Reading the interface of a minibinder against a DsbA-like protein

The target is a DsbA-like thioredoxin domain-containing protein from Pseudomonadota, and the sequence shown may be one domain of it.

Target sequence: MEREIIYVGDPMCSWCWGFSPVLNKIIDKYGDLAPARLVVGGLHAFDTDPMNDEYKARIKHHWEQVAQATGQPFNYAFFDREGFVLDTEPACRASVVVRSIKPEVLMSFYERIHKGYYLEDTDTTKLETLQNYAEAEGIEKDTFTAAFESEEAKRETIKDFAWCKESGITGFPTMVLREDETLAALTVGYQPFESLEAILDSWVAGDLSVKKQVEAAQAAGQAGSPETRH

The starting design is a helical minibinder of 87 residues: MSEKKKDNMNLMLQLLMQLFNQYQFYLRLLEQMEKDGKEDTPSYEFAYEQAIYYYDQMMRQFEKMRKKFGFDDDDDLFFLLFFFFFF

Predicted complex (target, then binder):
């Protein structure tokens, strides 16, 4: 049986940053039995409008809520920016590029974007920033840049966004468990690790199977079939 | 319905169940804070905003499933949710 943890997130999503410690615990405990795969959601992909003071106030309130709920720190110097456009596509595409070139560093690269954006007051929409993060993971700058600017990377990023929409994933973070070709939702939105641990323990131990749940539902729907016609 | 379409419907049902679980969690939290007299706190405001958010996401997911799988507001999807996720 092949198991995979599909993590659907956005590098510039505050609840994904809030979830980062939970994600790391899941990867640490279960990653050898069920490797993690990142799918990028495109929270504000292709936005063009600069943040005004009203939008900044709403985002700041949102960050304060995430900090209170999760304990994650935030650098509020972010709100001193002028004219910032919150376009999440470049950071998503950079993550797709790293997934293709050096998948073993993908989650570390993704976390660098989170930390840059939320802790280090860094503009993670800029190519130079993303190049620096890729180099820190051992990816040569010109190799990263060529892939980042390619039409293939742009198409693969849109495929991730399309998969989310087609699968009914409307919010981030979302975590999906895969057994062979069968998918099940573990969580939509933030939950602490302790809320997910027992389910994940049972899942990797073989005590919980999404295939069995589907088979049971199909059998129940066929009760009262032909043998009652005499 | 194709095997891929059945698999997609099952995932969307599982996502809907997770949205419902989040909604119920925040409703219970609001009820407890009301019993404790904490309606005028930031924690209550947060829980209220989260409950409204997850309710809206549940309704959007229902509508998306209705359009994608070609069923009306009938009981078929409702019975599946009750048998598979709530009983």

The target's site includes strands carrying Val176 and Leu183 to Val188, loops around Gly168 and Tyr190, and helices bearing Trp15, His61, Gln65, Gln68, Glu166 and Val214. Every structure and outcome here is computed, not measured. Each mutant carries substitutions in the binder and is compared with the reference, the best design so far.

What happens if we change leucine 11 to phenylalanine and leucine 15 to tryptophan?

Prediction: The mutant scores far below the starting design. In the binder's first helix, Leu11 rests on the target's Val176, Leu183 and Ala184, and Leu15 on its Gly168, Ile169, Ala185 and Val188. The mutant cannot be placed reliably, so its contacts are unknown. One or both rings may be too bulky for this greasy surface.

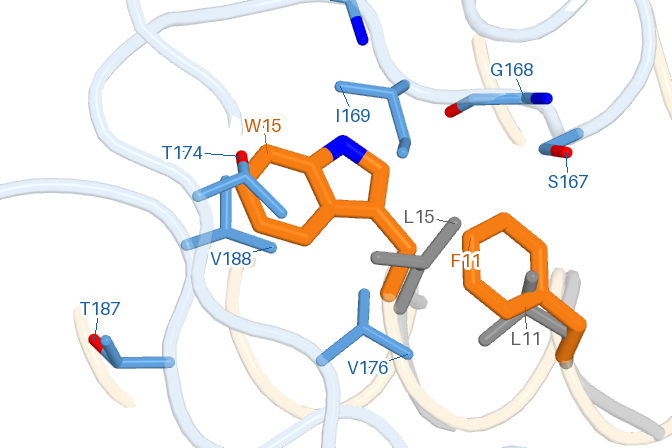
Leucine 11 to phenylalanine and leucine 15 to tryptophan, overlaid on the earlier pose, with old side chains gray, new ones orange and target residues such as Ile169, Val176 and Val188 blue. Dashes in these pictures mark polar contacts in a single prediction; a bond that most other predictions lack is treated as absent in the text.

How about glutamine 22 to tryptophan with phenylalanine 46 to methionine?

Prediction: Computed binding goes down sharply, with no dependable pose. The binder's Gln22 hydrogen-bonds to the target backbone at Val188 and Tyr190, while Phe46, in its second helix, lies against the target's Trp15, Gln65 and Ala69. Tryptophan probably cannot reproduce the bonds of a slender amide, though methionine may share the blame.

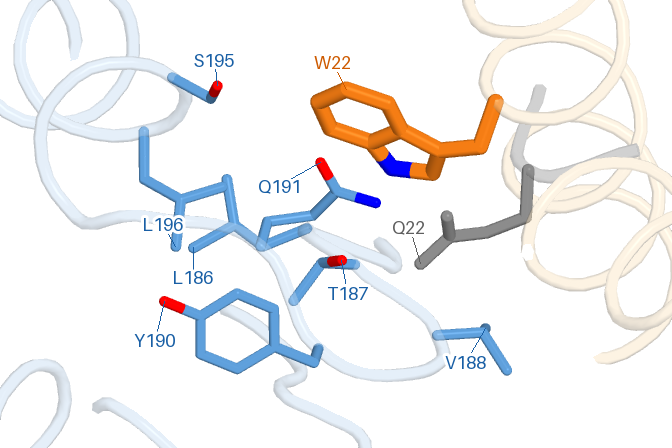
Glutamine 22 to tryptophan near the target's Val188, Tyr190 and Gln191.

What follows from serine 43 to tyrosine and lysine 64 to phenylalanine?

Prediction: The modelled interaction gets stronger, and this mutant becomes the reference. Both positions are in the second helix. Tyr43 gives up serine's hydrogen bond to the target's Gln68 and only grazes that residue. Phe64 settles on the target's Gly168, which lysine scarcely reached. Glycine leaves backbone exposed for a flat ring to cover, which might help. Yet the binder's Met12 leaves Gly168 and its Lys68 loses a bond to the target's Glu166 backbone, so contacts explain the gain poorly.

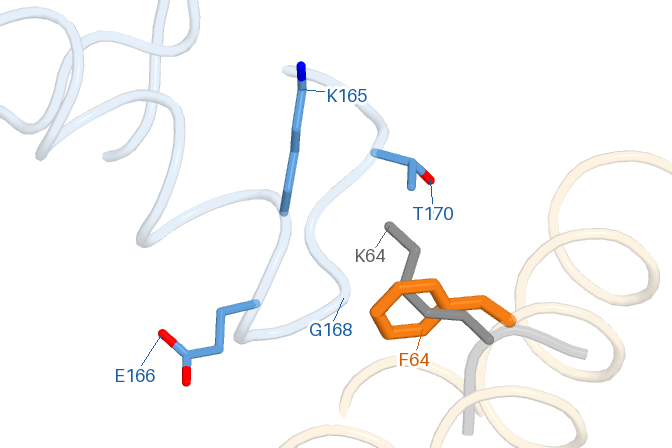
Lysine 64 to phenylalanine beside the target's Lys165, Glu166, Gly168 and Thr170.

What do glutamine 14 to threonine and phenylalanine 46 to leucine do?

Prediction: The pair is favored by the calculation and joins the previous pair in the reference. Thr14, in the first helix, keeps glutamine's contact with the target's Ala184 and its bond to the Ala185 backbone, and also nestles against Ala185. A short side chain may suit these small residues. Leu46 trades the target's Trp15 for Gln68, keeping Gln65 and Ala69. The binder also shifts, and its Asn10 bonds to the target's Gln218. Neither substitution can be credited alone.

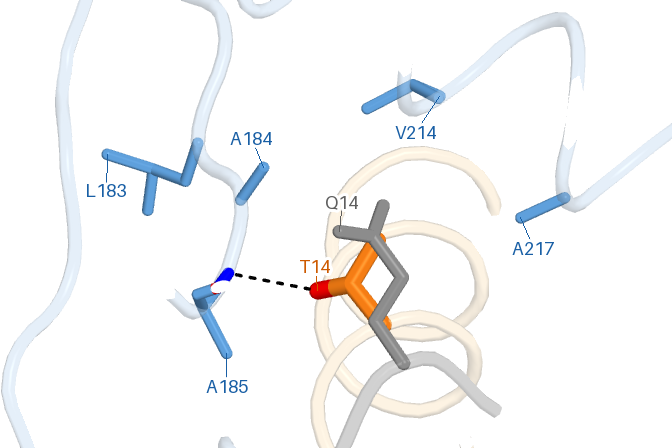
Glutamine 14 to threonine beside the target's Leu183, Ala184 and Ala185.

Does changing phenylalanine 83 to isoleucine and phenylalanine 87 to glutamine matter?

Prediction: Computed binding holds level, and the reference stays. These positions, in the binder's third helix and tail, make no lasting target contact before or after, although the pose moves.

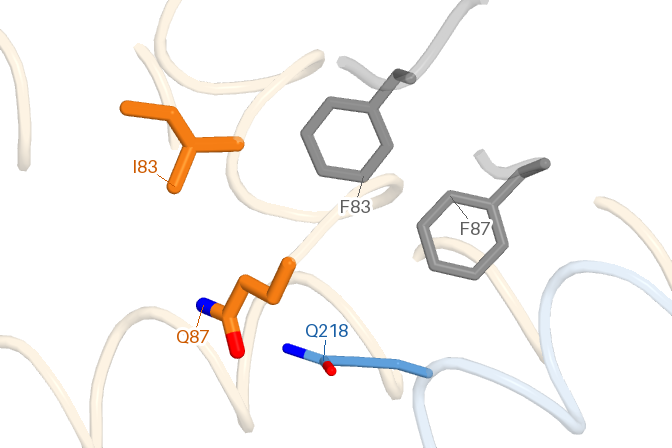
Phenylalanine 83 to isoleucine and phenylalanine 87 to glutamine with the target's Gln218, the old binder overlaid on the new pose.

What about asparagine 10 to alanine with phenylalanine 71 to tyrosine?

Prediction: The mutant scores alongside the reference and is not kept. Ala10 still touches the target's Val214 but loses asparagine's packing and hydrogen bond with Gln218. Tyr71, in a binder loop, newly reaches the target's Pro226. Either the lost bond is worth little or new contacts offset it.

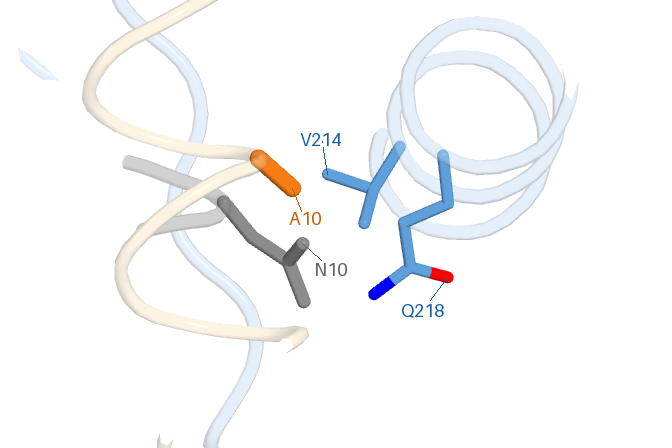
Asparagine 10 to alanine near the target's Val214 and Gln218.

And methionine 9 to phenylalanine with phenylalanine 87 to glutamine?

Prediction: The modelled interaction is about the same, so the reference stands. Position 9 belongs to the first helix, but like position 87 it has no steady hold on the target with either side chain.

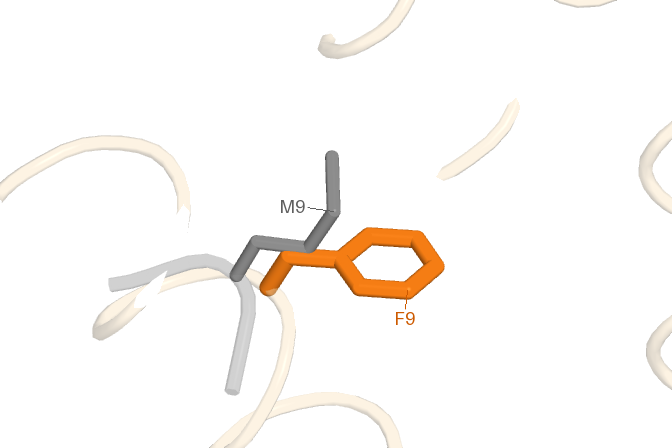
Methionine 9 to phenylalanine, with no target residue near enough to draw.

How does the binder respond to leucine 11 to tyrosine and leucine 15 to aspartate?

Prediction: This pair is predicted to weaken binding greatly and is dropped. No trustworthy pose emerges. Tyrosine brings a large ring where Leu11 met the target's Val176, Leu183 and Ala184. Aspartate brings a charge where Leu15 met its Ile169, Ala185 and Val188. Crowding, or the cost of burying a charge, could account for the loss.

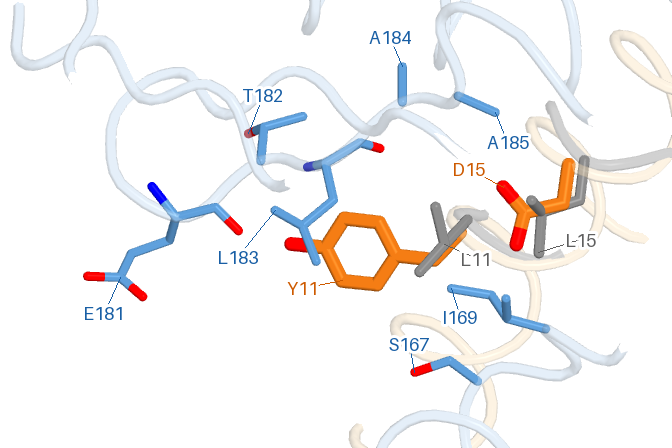
Leucine 11 to tyrosine and leucine 15 to aspartate, overlaid on the earlier pose near the target's Ile169, Leu183, Ala184 and Ala185.

What comes of leucine 19 to isoleucine and phenylalanine 71 to tyrosine?

Prediction: The calculation has no clear preference, and the reference remains. Ile19, in the first helix, leans on the target's Val188 as leucine did, a swap between similar hydrocarbons. Tyr71 finds no steady partner this time.

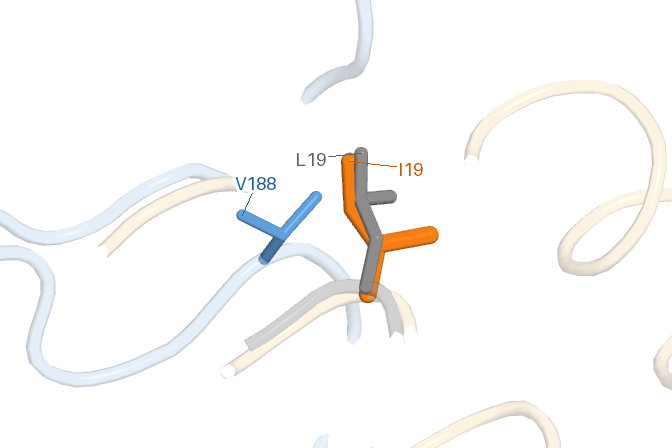
Leucine 19 to isoleucine beside the target's Val188.

Suppose we change aspartate 7 to tyrosine and phenylalanine 83 to isoleucine?

Prediction: Computed binding is essentially unchanged, and neither substitution is kept. Tyr7 reaches the target's Glu181 and Thr182, where aspartate had no stable contact, while Ile83 stays clear. The binder's Leu11 gains the target's Trp163 and Ala185, but its Leu15 loses Val188 and its Asn10 loses the Gln218 bond. Gains and losses may cancel.

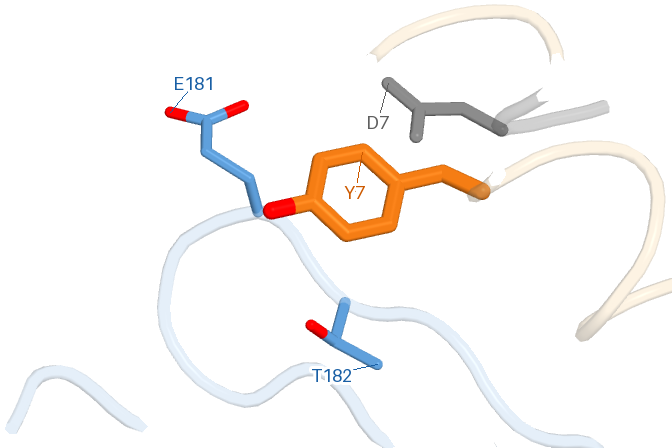
Aspartate 7 to tyrosine beside the target's Glu181 and Thr182.

What is the effect of arginine 66 to alanine with phenylalanine 83 to isoleucine?

Prediction: The mutant scores level with the reference, which stays. Position 66, in the second helix, engages the target in neither form. Ile83 now touches the target's Gly224, and the binder's Leu13 and Phe84 reach its Gln218 and Gly221. These peripheral contacts seem to add little.

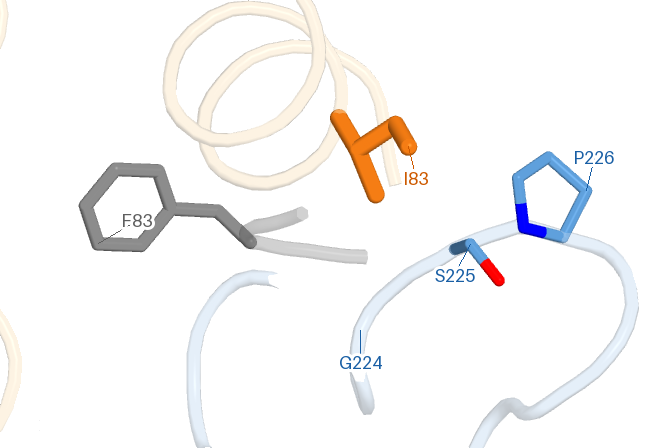
Phenylalanine 83 to isoleucine near the target's Gly224, Ser225 and Pro226, the old binder overlaid on the new pose.

What if we change glutamate 49 to arginine and phenylalanine 64 to aspartate?

Prediction: The modelled interaction is comparable, and the reference is retained. In the second helix, Glu49 hydrogen-bonds to the target's His61 and Gln65, whereas Arg49 just rests on Gln65. Asp64 lets go of the target's Gly168. Other binder residues may compensate: Glu45 bonds to His61, Met12 returns to Gly168, and Asn8 bonds to the target's Glu166 backbone. The ring at position 64 thus appears replaceable.

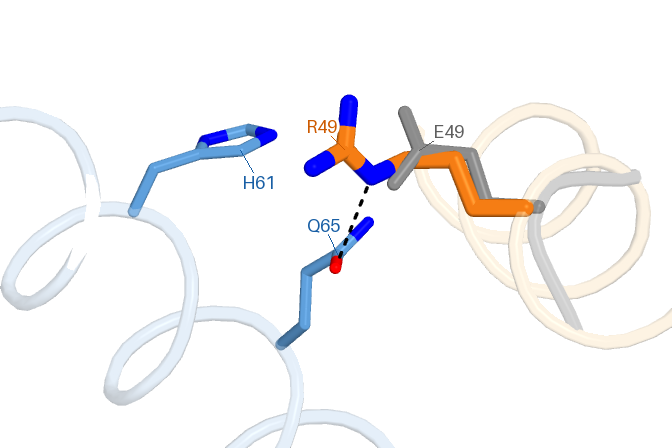
Glutamate 49 to arginine near the target's His61 and Gln65.

How do leucine 11 to isoleucine and glutamate 49 to phenylalanine fare?

Prediction: They are disfavored by the calculation and discarded. Ile11 keeps the target's Val176 but exchanges Leu183 and Ala184 for Trp163 and Ser167. Phe49 only brushes the target's His61 and Gln65, without glutamate's hydrogen bonds. The binder's Leu15 and Leu46 also lose the target's Val188 and Gln68, respectively. Isoleucine branches close to the backbone and may unsettle the helix's fit, but a ring among polar partners could also be responsible.

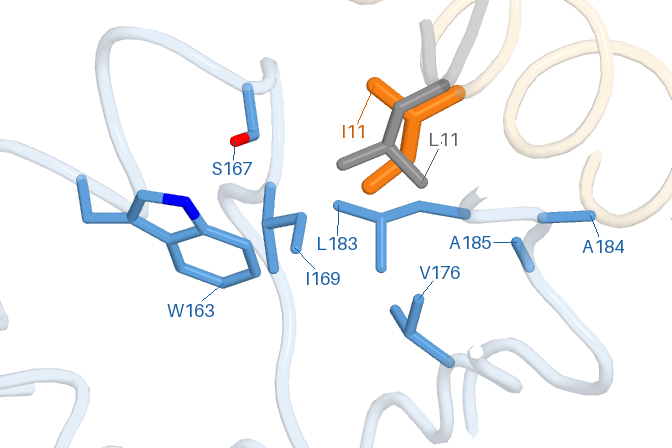
Leucine 11 to isoleucine among the target's Trp163, Ser167, Val176, Leu183 and Ala184.

Where do lysine 4 to valine and leucine 19 to lysine lead?

Prediction: Computed binding stays about where it was, as does the choice of reference. Position 4 remains free of steady target contact. Lys19 still lies on the target's Val188, perhaps through its hydrocarbon stem. The pose moves: the binder's Asn10 leaves the target's Val214 and Gln218 for the Leu183 backbone, its Leu15 loses Val188, and its Asp7 nears the target's similarly charged Glu181.

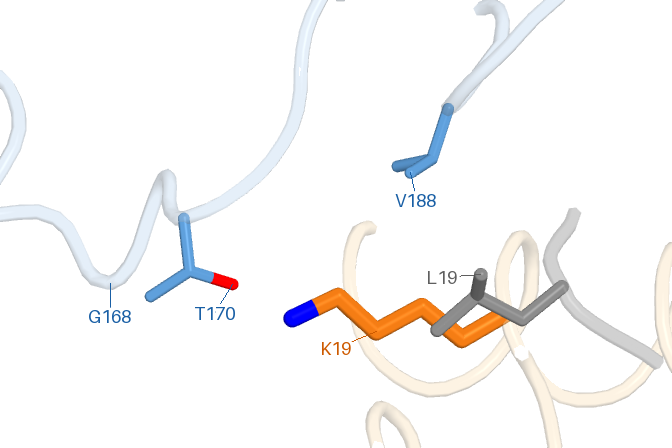
Leucine 19 to lysine near the target's Gly168, Thr170 and Val188.

What results from leucine 46 to phenylalanine and glutamine 57 to methionine?

Prediction: The mutant scores about the same and is not adopted. The restored Phe46 regains the target's Trp15 and releases its Gln68. Met57, also in the second helix, replaces a hydrogen bond to the target's Thr170 with simple packing. Both positions seem to accept alternatives, which cautions against attributing the earlier gain to Leu46.

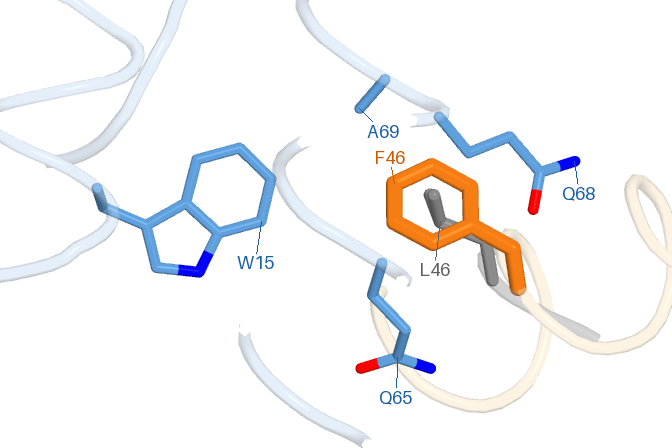
Leucine 46 to phenylalanine among the target's Trp15, Gln65, Gln68 and Ala69.

The best design is predicted to bind more strongly than the start, with a confidently modelled interface. It carries glutamine 14 to threonine, serine 43 to tyrosine, phenylalanine 46 to leucine and lysine 64 to phenylalanine.

Final sequence: MSEKKKDNMNLMLTLLMQLFNQYQFYLRLLEQMEKDGKEDTPYYELAYEQAIYYYDQMMRQFEFMRKKFGFDDDDDLFFLLFFFFFF

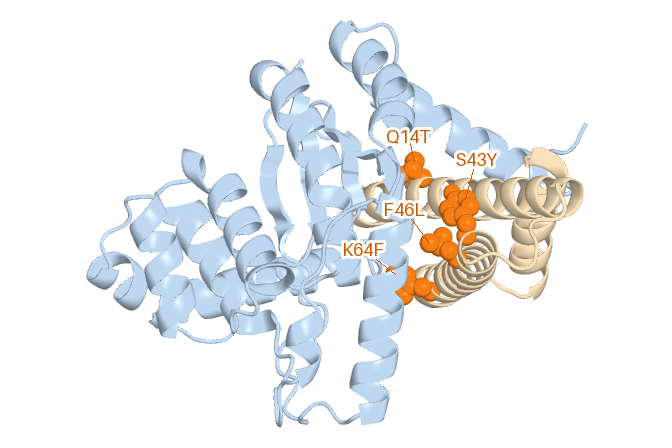
The whole final complex, with the target pale blue, the binder pale orange and the side chains that differ from the start as orange spheres.

What, then, does this target want? The predictions favor a first helix with leucines at 11 and 15 on the hydrophobic surface around the target's Ile169, Val176 and Leu183 to Val188. They also favor polar side chains that meet the target backbone: the binder's Thr14 and Gln18 at Ala185, and its Gln22 at Val188 and Tyr190, although Gln18 is never varied. Position 19 accepts leucine, isoleucine or lysine.

The second helix looks more forgiving. The favored design puts Tyr43 and Leu46 by the target's Gln68, Glu49 by its His61 and Gln65, Gln57 by its Thr170 and Phe64 on its Gly168, but alternatives at 46, 49, 57 and 64 can score as well. Substitutions in the third helix and tail bring no computed gain. The predictions argue against rings or isoleucine at 11, tryptophan or aspartate at 15, tryptophan at 22, and possibly methionine at 46 or phenylalanine at 49, with the caveat that each is tested only as part of a pair.